The target is the Clp R domain of the chaperone protein ClpB from Meiothermus ruber.

Target sequence: LERYTEQARQAIAQSQVLARESAHSKIDLPHLAAVMLRDAAGLPAKIVQKAGQNPQNIYQAAQSELGRLPKVSGTEGGQYLSSRLASALGRAEKLADELKDRFVALDTLLLALAETGYGGLQASAVRQALQEIRGGRTVNSEHAE

Starting minibinder: SERERLEARLADLQRQLNASLREHGISPEDFAAPFTKPKPGVKVTISQFSLRAEIEEVKRKLAALDQ

All the structures and binding effects here are computed, and only experiments could confirm them.

## Trial 1: A53R

The A53R change is predicted to hurt binding. On the binder's third helix, alanine only grazes target E93, while arginine rests against both E93 and target R3. Meanwhile, binder R60 loses touch with R3, so the new arginine may be crowding out a useful neighbour.

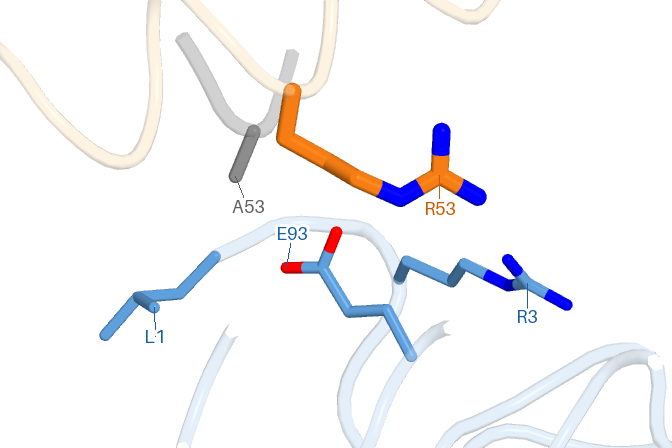
A53R with target L1, R3 and E93; close-ups show the old side chain in gray, the new in orange and target residues in blue. Throughout, dashed lines are the polar contacts of just the one model drawn; some don't hold up in repeat predictions, and the text doesn't count them.

## Trial 2: R60H

In terms of predicted binding, R60H is a big step backward from the start, our working design. Binder R60, on helix 3, forms a salt bridge with target D97 and lies against target R3 despite their like charges. With histidine, no reliable binding pose emerges, plausibly because it is shorter and mostly uncharged.

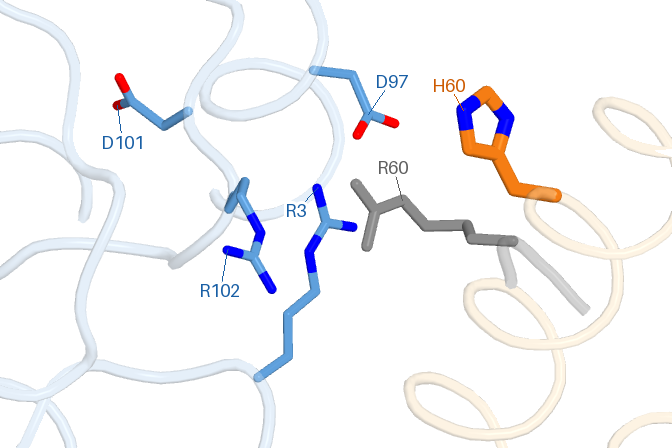
R60H with target R3, D97, D101 and R102.

## Trial 3: K37Y

K37Y weakens modelled binding. This loop lysine hardly reaches target S87, yet with tyrosine the binder's placement becomes uncertain. The contacts don't explain why.

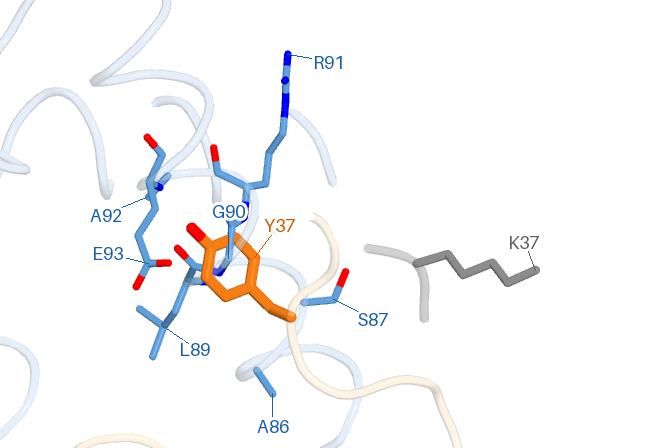
K37Y laid onto the earlier pose, near target A86, S87 and L89 through E93.

## Trial 4: F49S and R60E

What F49S with R60E does to predicted binding is reduce it sharply, leaving no dependable pose. On binder helix 3, F49 nestles among target L1, Y4, L81 and L89, a hydrophobic patch that serine is too small and polar to cover. Glutamate at 60 would face target D97, acid against acid. Either change could be responsible.

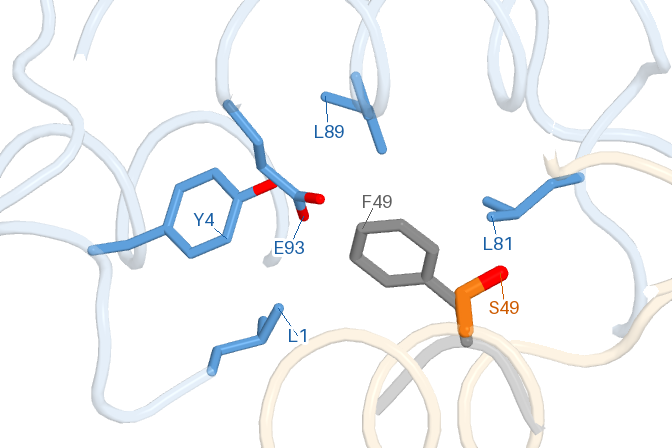
F49S laid onto the earlier pose, with target L1, Y4, L81, L89 and E93.

## Trial 5: P34E

Here's the takeaway for P34E: predicted binding improves. On binder helix 2, proline makes a backbone hydrogen bond to target S87. Glutamate leans against target S83 and hydrogen bonds to it, a natural pairing of carboxylate and serine that may explain the gain.

Elsewhere, binder P38 meets S83 and binder E57 pairs with target R102, while binder K39 loses its bond to S83 and binder T45 eases off target Y80. We carry P34E into the working design.

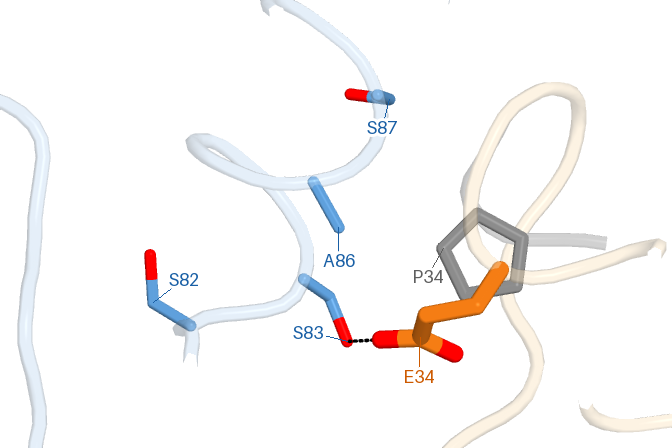
P34E with target S82, S83, A86 and S87.

## Trial 6: F35E and K39S

The status of F35E with K39S is that predicted affinity falls steeply. F35, on binder helix 2, sits against target A86, whereas the loop residue K39 now only brushes target S83. The variant cannot be placed with confidence. Putting a charge at a nonpolar contact is a likely cost, though we can't separate the two changes.

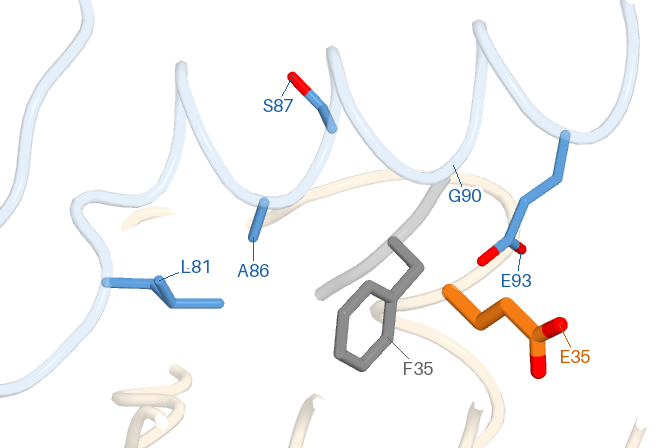
F35E laid onto the earlier pose, with target L81, A86, S87, G90 and E93.

## Trial 7: F35G and R60F

The F35G and R60F changes together are predicted to hurt binding badly. Glycine removes the ring that covers target A86. Phenylalanine's side chain cannot replace the hydrogen bond that binder R60 now makes to the backbone of target R102. No convincing pose remains, and both losses may contribute.

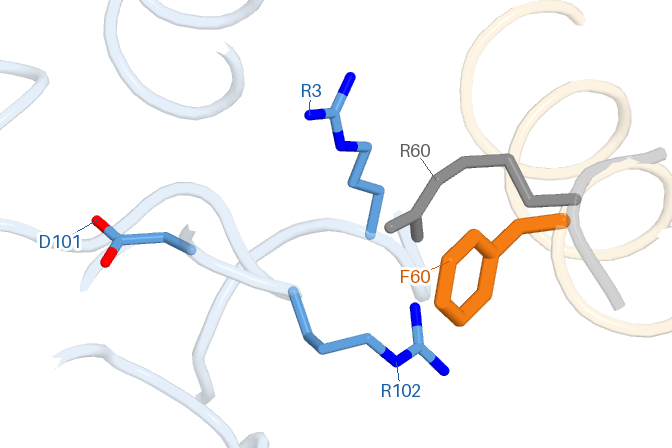
R60F laid onto the earlier pose, with target R3, D101 and R102.

## Trial 8: R60A

In terms of computed binding, R60A is a long step back from the working design. Alanine lacks the reach to lie along target R3 or bond to the backbone of target R102, and the pose is again unresolved. Removing the like-charge pairing with R3 apparently doesn't repay what is lost.

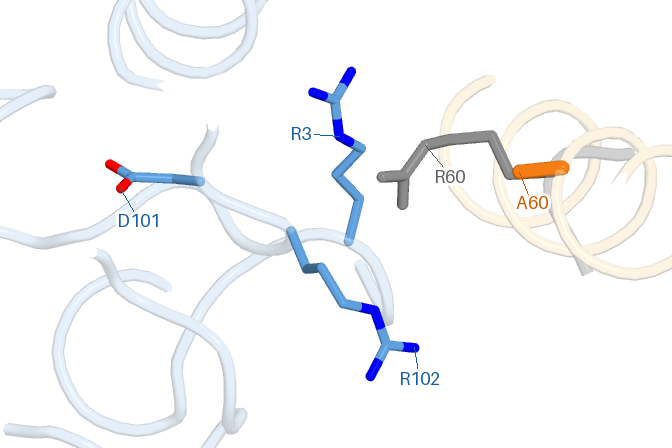
R60A with target R3, D101 and R102.

## Trial 9: F35G and I46V

F35G with I46V weakens predicted binding. Glycine gives up target A86, while valine, on binder helix 3, keeps target Q16 and L81 but no longer reaches I27. The binder shifts: its E34 and P38 leave target S83, and new contacts appear, including a salt bridge from its R9 to target E2. These seem too little to offset the lost packing.

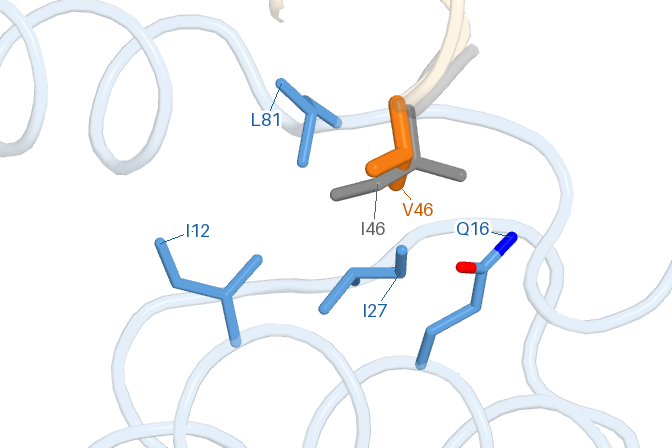
I46V with target I12, Q16, I27 and L81.

## Trial 10: V44A

What V44A does to modelled binding is reduce it greatly. In the binder's loop, V44 hydrogen bonds to target L81, backbone to backbone. Alanine could make that bond too, yet it yields no trustworthy pose. Perhaps valine's branched side chain holds the loop in the extended shape the bond needs.

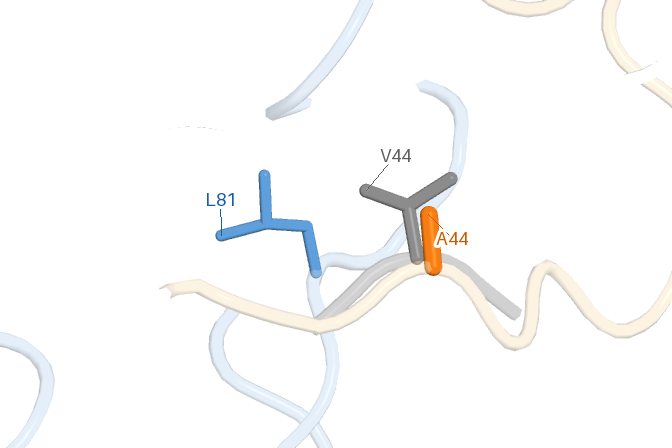
V44A laid onto the earlier pose, with target L81.

## Trial 11: T45P

Here's the takeaway for T45P: predicted binding deteriorates severely. Threonine only skims target Q79 and Y80, so lost side-chain contact hardly explains why the binder no longer finds a clear seat. Proline restricts the backbone, and may distort the neighbouring bond between binder V44 and target L81.

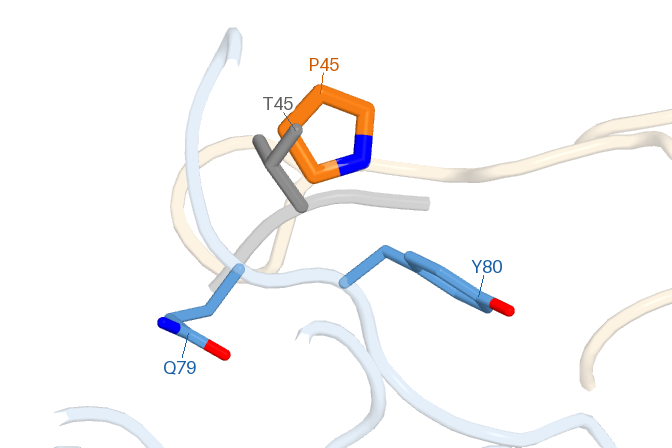
T45P laid onto the earlier pose, with target Q79 and Y80.

## Trial 12: R9M and R52V

For R9M with R52V, the status is much diminished predicted affinity and an uncertain pose. R9, on binder helix 1, has no lasting target contact, but R52, on helix 3, forms a salt bridge with target E93. Valine cannot do that, making it the likelier culprit, although neither change is tried alone.

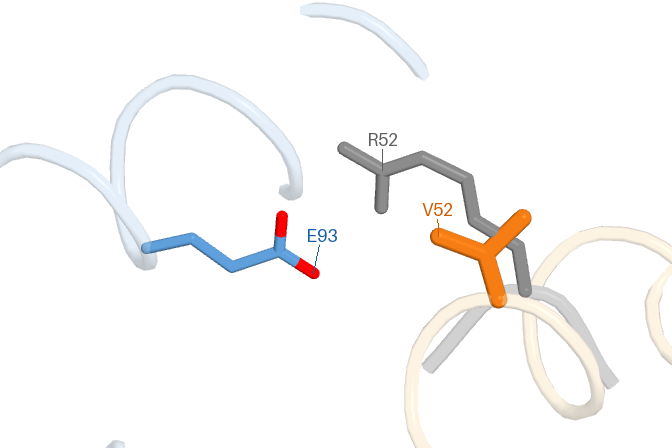
R52V laid onto the earlier pose, with target E93.

## Trial 13: F49I

The F49I change is expected to hurt binding greatly. The binder's ring touches target L1, Y4, I12, L81 and L89, and with isoleucine no well-defined complex emerges. Being hydrophobic seems insufficient here; the patch probably needs the ring's length and flat face.

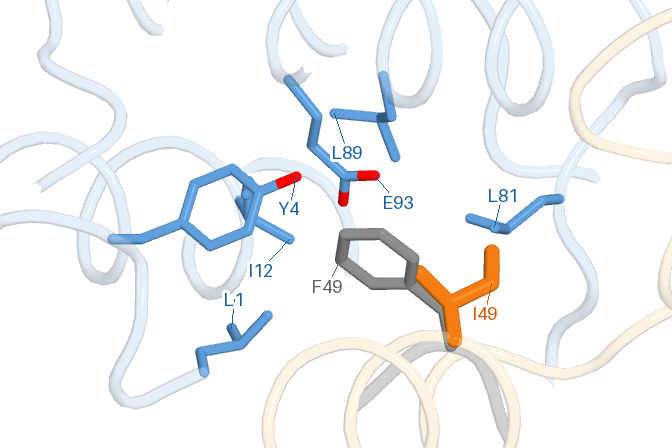
F49I laid onto the earlier pose, with target L1, Y4, I12, L81 and L89.

## Trial 14: E56K

In terms of predicted binding, E56K is a large improvement over the working design. On binder helix 3, glutamate has no stable partner on the target, whereas lysine forms a salt bridge with target E93. Reversing the charge likely turns repulsion into attraction.

Further off, binder V44 and T45 settle against target L81 and Y80, respectively, and binder I46 gains a backbone hydrogen bond with target Q79. We keep E56K alongside P34E.

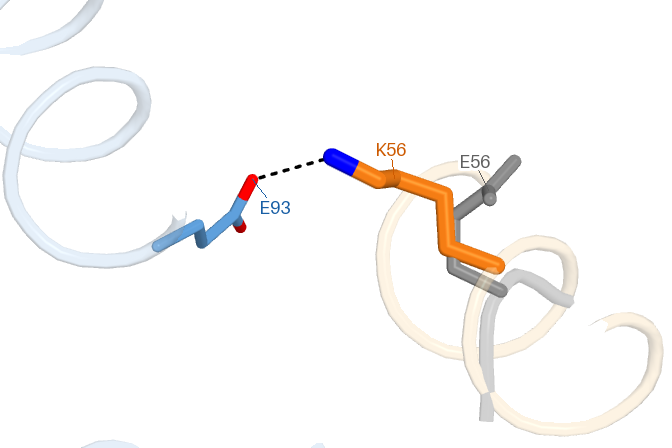
E56K with target E93.

## Trial 15: V44I and I46A

V44I with I46A weakens computed binding. Isoleucine at 44 preserves valine's contacts with target L81. Alanine at 46 keeps the backbone bond to target Q79 but loses the packing against target Q16, I27 and L81. That is the probable cost, though binder K56 also ends up near the like charge of target R3.

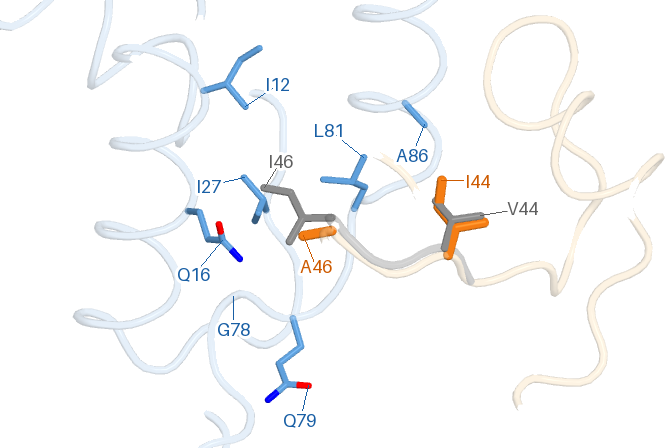
I46A and V44I with target I12, Q16, I27, Q79 and L81.

## Trial 16: S50Y and E57G

What S50Y with E57G does to predicted binding is improve it. Both sit on binder helix 3. Serine scarcely meets target L1, while the longer tyrosine hydrogen bonds to target Q16. Glycine gives up glutamate's packing against target R3, possibly making room for its neighbours.

Binder L6, A53 and K56 now meet target L1, Y4 and R3, respectively. Binder F49 leaves L1, and binder E54 escapes the like charge of target E2. We can't credit either change alone, and both join the working design.

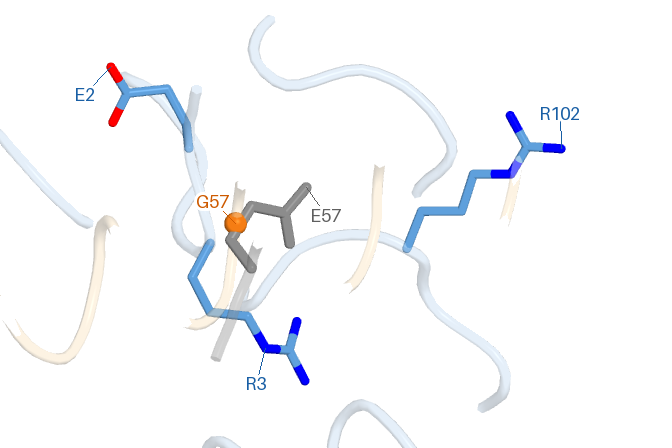
E57G with target E2, R3 and R102.

## Trial 17: F49Y

Here's the takeaway for F49Y: modelled binding deteriorates. Tyrosine keeps target L81 and L89, picks up L1 and hydrogen bonds to Y4, but loses the packing against Y4 and I12. Binder L6, A53 and K56 shed their new contacts, although binder K61 gains a salt bridge with target E2. Accommodating the hydroxyl seems to cost more than its bond returns.

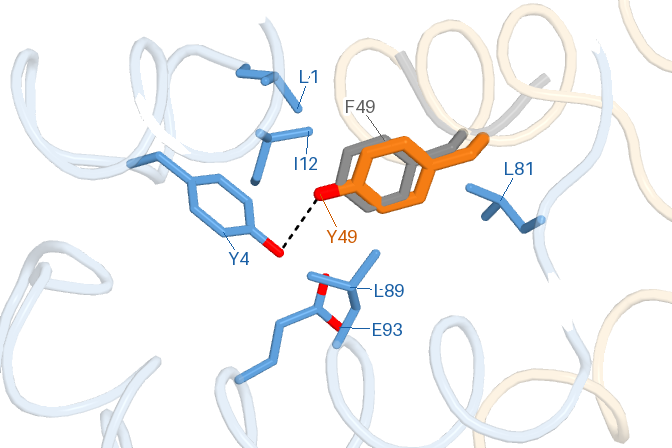
F49Y with target L1, Y4, I12, L81 and L89.

## What this target wants

The best design overall comes from trial 16. It carries P34E, S50Y, E56K and E57G, and is predicted to bind far better than the start.

Final sequence: SERERLEARLADLQRQLNASLREHGISPEDFAAEFTKPKPGVKVTISQFYLRAEIKGVKRKLAALDQ

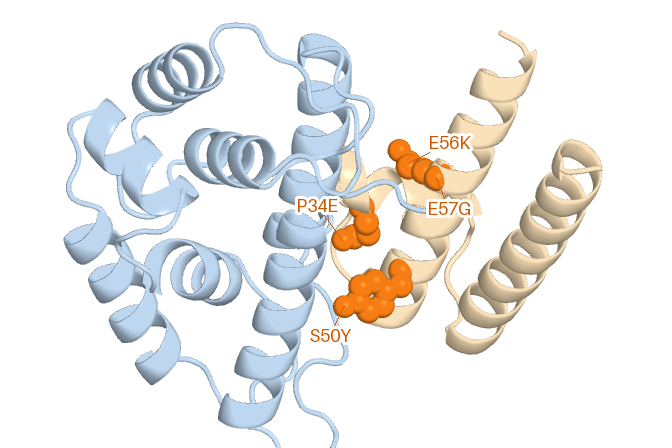
The final complex, with the target in pale blue, the binder in pale orange and side chains that differ from the start as orange spheres.

The predictions favor a well-filled hydrophobic centre. That means phenylalanine at binder position 49 against target Y4, I12, L81 and L89, and probably isoleucine at 46 and phenylalanine at 35, though those two are only changed in combinations. Beside this centre, they favor a loop that lets the backbones of binder V44 and I46 pair with target L81 and Q79.

Around the edge, they favor long, positive side chains: binder K56, and likely R52, toward target E93, and binder R60 toward target D97 and the nearby backbone. Binder E34 suits target S83, and binder Y50, accompanied by G57, suits target Q16.

They argue against shrinking the hydrophobic side chains, adding a hydroxyl at binder position 49 or replacing R60. They also disfavor tyrosine at 37, alanine at 44, proline at 45 and arginine at 53, which reminds us that positive charge near target E93 is expected to help only from a suitable position.